# A minibinder for a HipA-like kinase domain

The starting design was a 74-residue minibinder set against a HipA-like kinase domain-containing protein from Burkholderiaceae.

Target sequence: MINGHVVQVMEVLGRSSQGITEPFLCRGDDGALYYAKGKAAGRKSLVAEWIASSLAEKFGLPVAPFAIGEVDEALVRLGAPGLADLGAGYVFLSRRVDSVLELTWPNVQEIPIGIRSDVLVFDYWVRNQDRMLTELGGNPNLLWNAGRKEVVVIDHNQAFDADFDCKTFFSSHAFAASWDSIFEDMIDRQRYEDRLGSALGQLDDICDKMPESWWWLGDDLRLNFSPDDARAILTECLPNFWSRR

Starting sequence: SDEDRLVFEVRKRDGSLSIDVWQLPDGRYVIDITDDDGNIVATLIPADYDAMLRSLKRKIDEYGGDDFVIEELR

In silico complex, binder last:
Amino acid sequence: MINGHVVQVMEVLGRSSQGITEPFLCRGDDGALYYAKGKAAGRKSLVAEWIASSLAEKFGLPVAPFAIGEVDEALVRLGAPGLADLGAGYVFLSRRVDSVLELTWPNVQEIPIGIRSDVLVFDYWVRNQDRMLTELGGNPNLLWNAGRKEVVVIDHNQAFDADFDCKTFFSSHAFAASWDSIFEDMIDRQRYEDRLGSALGQLDDICDKMPESWWWLGDDLRLNFSPDDARAILTECLPNFWSRR
Amino acid sequence: SDEDRLVFEVRKRDGSLSIDVWQLPDGRYVIDITDDDGNIVATLIPADYDAMLRSLKRKIDEYGGDDFVIEELR
């Protein structure tokens, strides 16, 4: 996490790709490049991104550095119409990481088993099934630095998925094969339970650091997802966490 | 004034890029760069006149140098 400081967006360089939900490339007042998600991403998506990325960091995943950014209203007012999709106000920033490509199936076995297990356990905990990768391909939202043999974790915007399905998760997650080895080792289970509990203990602070405006659809309409809903999801699965087929 | 003021219109000679430079009431600037379809190329918010000029020059050099026509508005 970049030190609680709100990064001021100084330059918007357009979208990173052609998709309607694709983030904007921006430069912050710290000189760094970020992928920014704002208004068009949707409120639940921004909340999920902040909470799950913050929990992932506390859990010890190799997440790309992230921050809360601020887009001056004048940028949107005076910029091209496409900037309305970013919107003014608070945005989610994920720092652009150099020397990486999208992770592909042949590289999965090069990732240390501990990292693969960590990502799998965490994604199951936060109900994130958006890391599909099999022999047939996929888009796991994982970046690979081939020179350093390191993975970078990005994109938690689909966490807390109301349609989460365990069978789909374990059949398609990039690291699904790691689950059996965790199941067989009771010391590893206890270490994960301790790490999850430690991360969960940060949830109130994480929610307090999120922009208040992201909980609201307008001045009077509350987002239909609350800190209590997040806590319920994160605690509900713990009694039977290791139960799988 | 309490209104944004367009201070420079900068156009690439082949029509492929347009740059508008706005002065804000608080003394900051916005530089808006678009392609010939109106898509975002870059949008910047320099803090003052000197920062705006440095950014404008950098963008002009990046996209073609002498291929731009600069019009200062009153």

All structures and outcomes here were computed, and none was verified by experiment. Residues belong to the binder unless labelled as the target's.

The binder's fourth strand paired with a target strand, Thr43 and Ile45 making backbone hydrogen bonds to target Val12 and Met10. Trp22, Leu24 and Val30 covered a helical patch formed by target Ala74 and Leu78. Asp4, Arg28 and Lys59 made salt bridges to target Arg77, Asp72 and Glu11, respectively.

## 1. Position 45

The model indicated that valine in place of Ile45 greatly weakened the interface. Isoleucine had rested against target Met10, Asp72 and Leu75. The variant could not be placed reliably, perhaps because valine, one carbon smaller, underfilled that site.

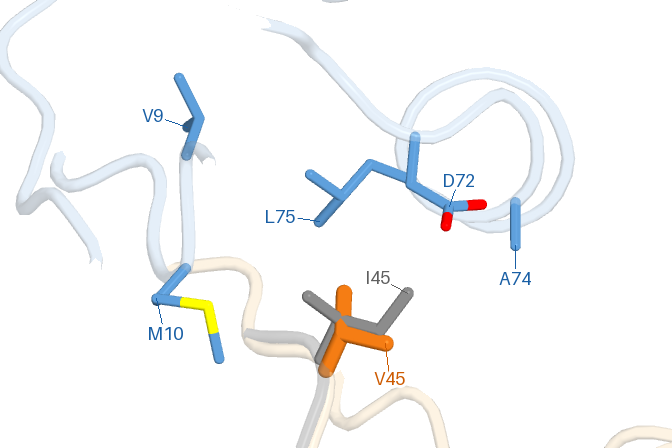
Valine (orange) in place of Ile45 (gray), with target residues including Met10, Asp72 and Leu75 in blue. Here and below, any dashes link polar atoms that lie close in one sampled model; the text counts only contacts that most of the models share.

## 2. Positions 45, 54 and 59

Leucine in place of Ile45, glutamate in place of Arg54 and histidine in place of Lys59 reduced predicted affinity. Leu45 kept its backbone bond to target Met10 but stopped packing against it, and His59 lost the bridge to target Glu11. Either loss could have mattered, while position 54 made no lasting contact.

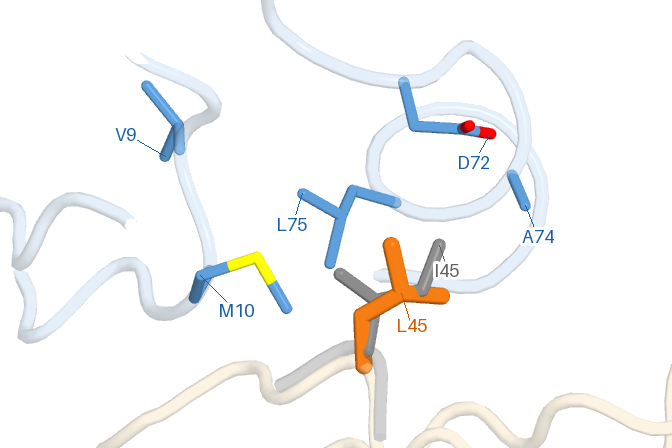
Leucine in place of Ile45, beside target Met10, Asp72 and Leu75.

## 3. Positions 28 and 44

In modelled binding, valine in place of Arg28 with glutamine in place of Leu44 was a large step backward. No dependable binding position emerged. Valine could not replace arginine's bridge to target Asp72, and glutamine may have disturbed leucine's packing against target Glu11.

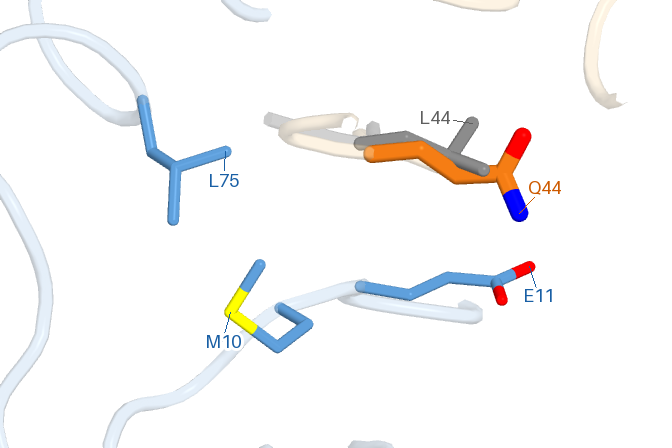
Glutamine in place of Leu44, overlaid on the earlier pose near target Met10, Glu11 and Leu75.

## 4. Position 24

The design with serine in place of Leu24 was predicted to bind far more weakly than the start. Its placement was uncertain, but a small polar side chain probably could not cover target Ala74 as leucine had.

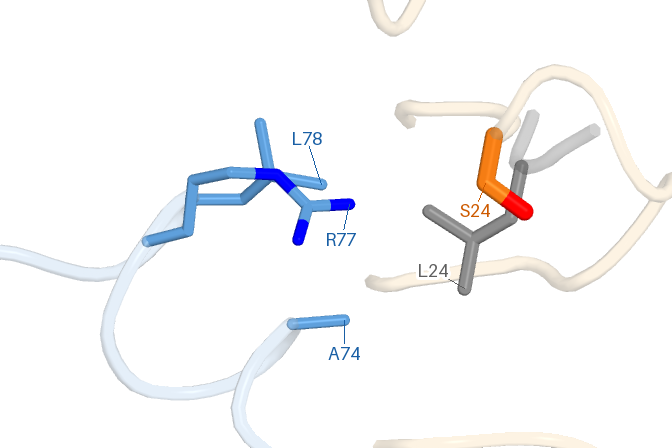
Serine in place of Leu24, overlaid on the earlier pose near target Ala74, Arg77 and Leu78.

## 5. Positions 22 and 34

Phenylalanine in place of Trp22 and tyrosine in place of Thr34 brought a large decrease in computed binding, with no convincing arrangement on the target. The smaller ring at 22 may have covered target Leu78 less well, or tyrosine may have crowded target Ala80, which threonine had only grazed.

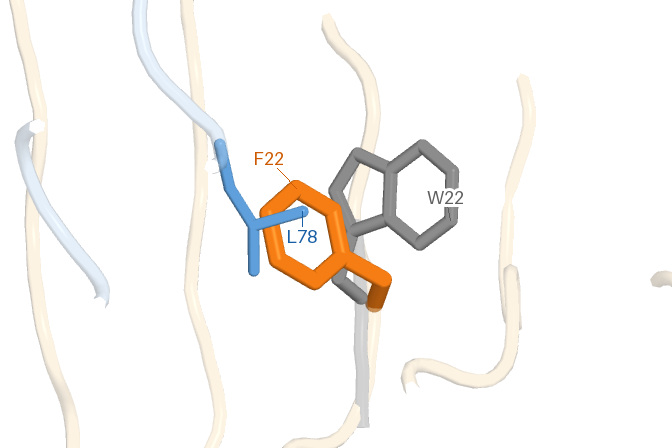
Phenylalanine in place of Trp22, overlaid on the earlier pose near target Leu78.

## 6. Positions 40 and 43

With leucine in place of Ile40 and valine in place of Thr43, predicted binding improved greatly, making this the best design so far. Val43 kept its backbone bond and added packing against target Val12, while Leu40, in a loop, traded target Gly82 for Ala80. Val41 gained a backbone bond to target Gly14, though Asp32 lost its bond to target Ala80. Exchanging threonine's hydroxyl for a methyl plausibly suited the nonpolar target Val12, Leu75 and Leu83, but neither change was tested alone.

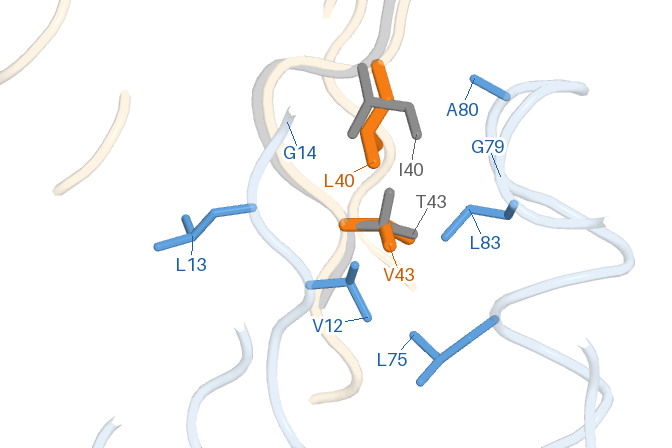
Leucine in place of Ile40 and valine in place of Thr43, among target Val12, Gly14, Leu75, Ala80 and Leu83.

## 7. Positions 8, 32 and 39

According to the model, tyrosine in place of Phe8, asparagine in place of Asp32 and glutamate in place of Asn39 strengthened the interface. All three were kept. Asn32 stayed against target Gly79 and added a hydrogen bond to the backbone of target Leu78. Its amide can donate such a bond where aspartate cannot, which may explain the gain. Position 8 remained outside the interface and position 39 at its fringe.

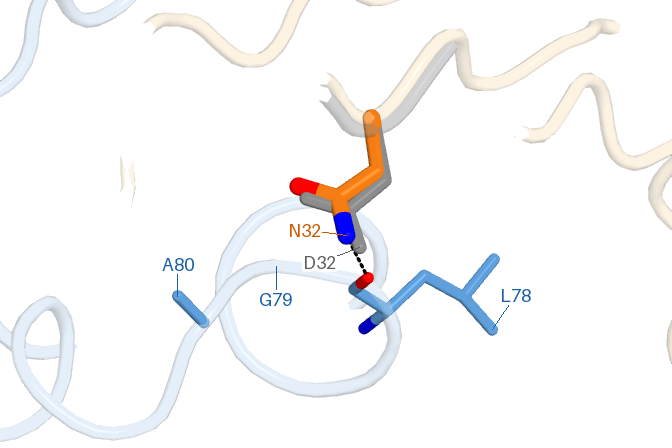
Asparagine in place of Asp32, beside target Leu78, Gly79 and Ala80.

## 8. Positions 43 and 58

Methionine in place of Val43 and glutamate in place of Arg58 lowered expected affinity. Met43 packed against target Leu78 and Gly79 instead of Val12 and Leu83, and Val30, Asn32 and Leu40 lost contacts, suggesting it was too long. Glu58 also gave up arginine's marginal contact with target Glu11.

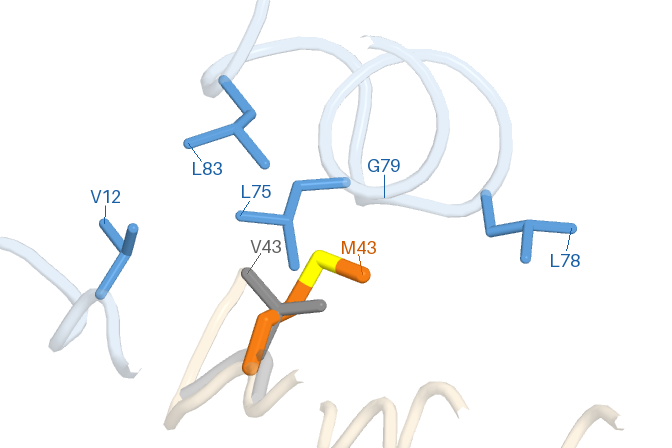
Methionine in place of Val43, among target Val12, Leu75, Leu78 and Leu83.

## 9. Positions 52 and 62

For predicted binding, glutamine in place of Met52 with leucine in place of Glu62 was an improvement, and both were carried forward. Neither helix position steadily touched the target, before or after. Elsewhere, Asn32 gained packing against target Leu78 and Leu40 against target Phe24, while Val41 lost its backbone bond. These shifts did not clearly explain the gain.

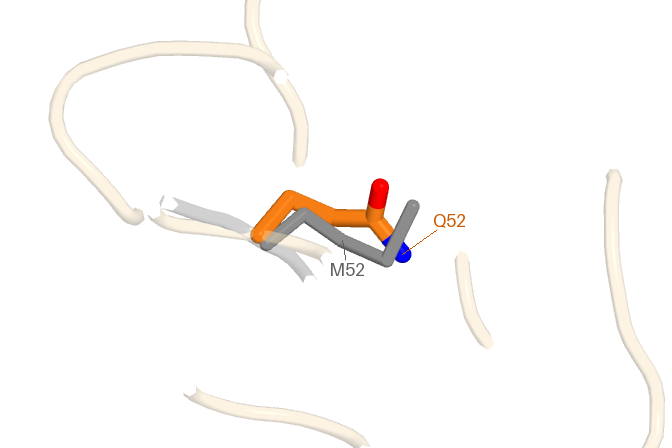
Glutamine in place of Met52, with no target residue close enough to show.

## 10. Positions 34, 44 and 45

With asparagine in place of Thr34, isoleucine in place of Leu44 and leucine in place of Ile45, the design was modelled as a far weaker binder than the best so far. It found no reliable placement. Position 34 had been peripheral, so altered side-chain branching beside target Met10 and Glu11 was a plausible cause.

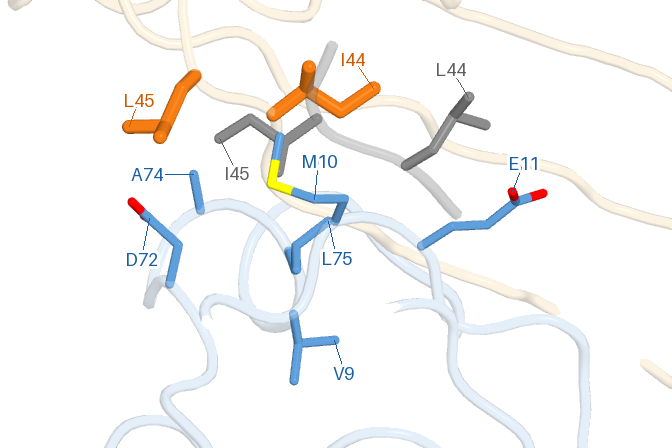
Isoleucine in place of Leu44 and leucine in place of Ile45, overlaid on the earlier pose near target Met10, Glu11 and Leu75.

## 11. Positions 39 and 59

The computed effect of proline in place of Glu39 and glutamate in place of Lys59 was a steep drop in binding. Pro39 settled against target Ala80 and the fourth strand gained contacts, but Asn32 and Leu40 lost some. Glu59 removed the bridge to target Glu11 and may have repelled that residue.

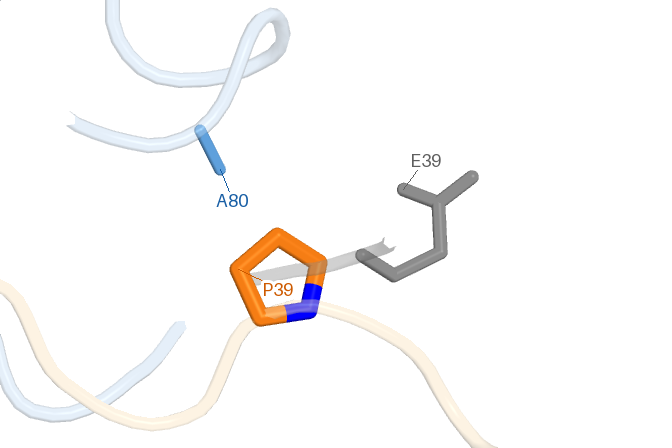
Proline in place of Glu39, beside target Ala80.

## 12. Position 46

With leucine in place of Pro46, binding was expected to improve, and the change was kept. Neither residue made lasting target contact. However, Val41 regained its backbone bond to target Gly14, and Leu40 exchanged target Phe24 for Val12. Removing proline, which fits strands poorly, may have let the fourth strand pair better.

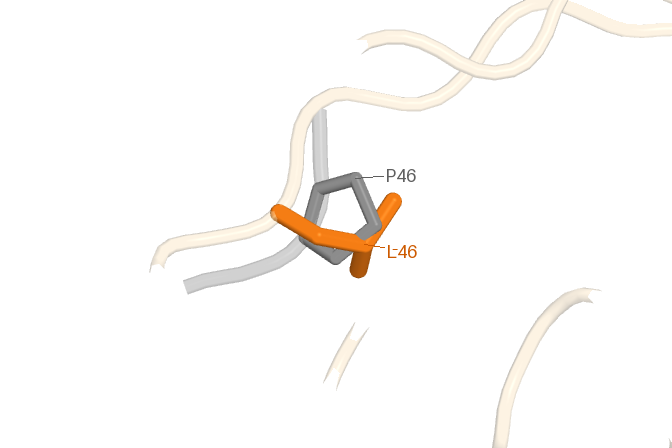
Leucine in place of Pro46, with no target residue close enough to show.

## 13. Positions 39 and 43

In the model, leucine in place of Glu39 and methionine in place of Val43 severely weakened the interface. The binder shifted, with Leu39 now against target Val12, Ala80 and Leu83. Met43 left its nonpolar site for target Glu11, and its backbone bond to target Val12 passed to Ala42. The strand pairing appeared to have slipped by one residue.

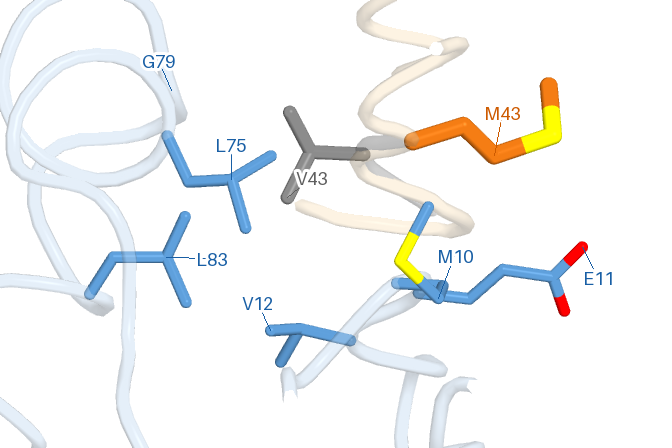
Methionine in place of Val43, near target Glu11, Val12, Leu75 and Leu83.

## 14. Position 30

Methionine in place of Val30 reduced computed affinity. It reached target Ala74 and Leu75 as well as Leu78, but Asn32, Leu40 and Val43 each lost packing. The extra length probably unsettled the surrounding fit.

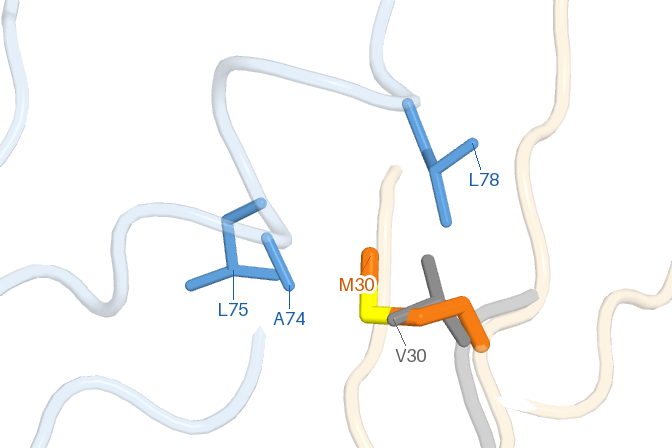
Methionine in place of Val30, beside target Ala74, Leu75 and Leu78.

## 15. Positions 2 and 34

In predicted binding, serine in place of Asp2 with valine in place of Thr34 was neither a clear gain nor a loss, and neither was kept. Position 2 stayed clear of the target, and valine, shaped like threonine, likewise only brushed target Ala80.

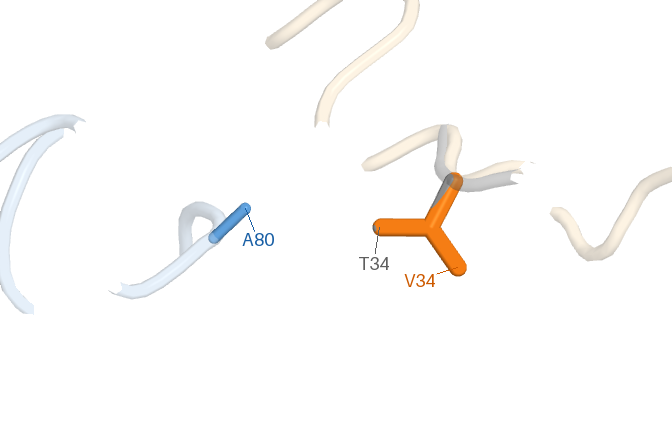
Valine in place of Thr34, near target Ala80.

## 16. Positions 4 and 59

The design with glutamate in place of Asp4 and serine in place of Lys59 was a weaker predicted binder than the best so far. Glu4 preserved the contacts with target Arg77 and Leu78, leaving the lost bridge from position 59 to target Glu11 as the likelier cause.

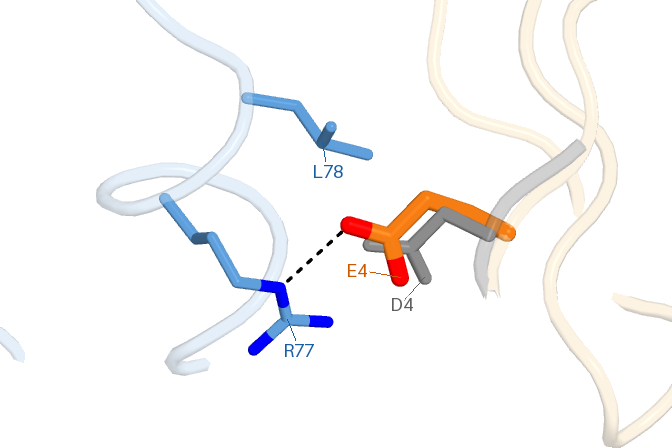
Glutamate in place of Asp4, beside target Arg77 and Leu78.

## 17. Positions 22 and 44

Valine in place of Trp22 and asparagine in place of Leu44 produced a decrease in modelled binding. They still touched target Leu78 and Glu11, respectively, but Asp4 and Asn32 lost packing around target Leu78. Tryptophan's bulk may have supported that cluster, although the polar Asn44 could also have contributed to the decline.

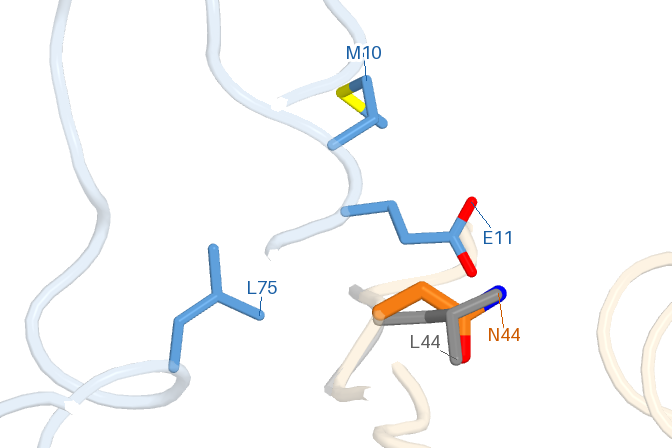
Asparagine in place of Leu44, near target Met10, Glu11 and Leu75.

## The resulting design

Design 12 was the best overall, combining the changes from designs 6, 7, 9 and 12. It was predicted to bind far better than the start, with a confidently modelled interface.

Final sequence: SDEDRLVYEVRKRDGSLSIDVWQLPDGRYVINITDDDGELVAVLILADYDAQLRSLKRKIDLYGGDDFVIEELR

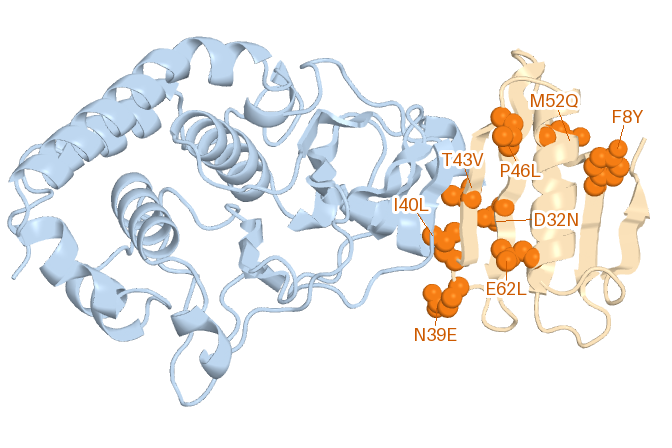
The final complex, with the target pale blue, the binder pale orange and side chains that differ from the start as orange spheres.

## What this target wants

The predictions favored a strand paired with target Gly14, Val12 and Met10 through Val41, Val43 and Ile45. Branched nonpolar side chains suited this stretch: leucine at 40 and 44, valine at 43 and isoleucine at 45, followed by leucine rather than proline. Over the target helix, they favored bulky Trp22, nonpolar Leu24 and compact Val30, with Asn32 as a hydrogen-bond donor. The best designs also kept an acidic residue at 4 and the basic Arg28 and Lys59 opposite their target charges.

Single changes argued against shortening position 45, lengthening 30 or making 24 small and polar. Methionine at 43, polar residues at 44 and loss of Lys59 always accompanied weaker predicted binding, though each was tried only alongside other changes.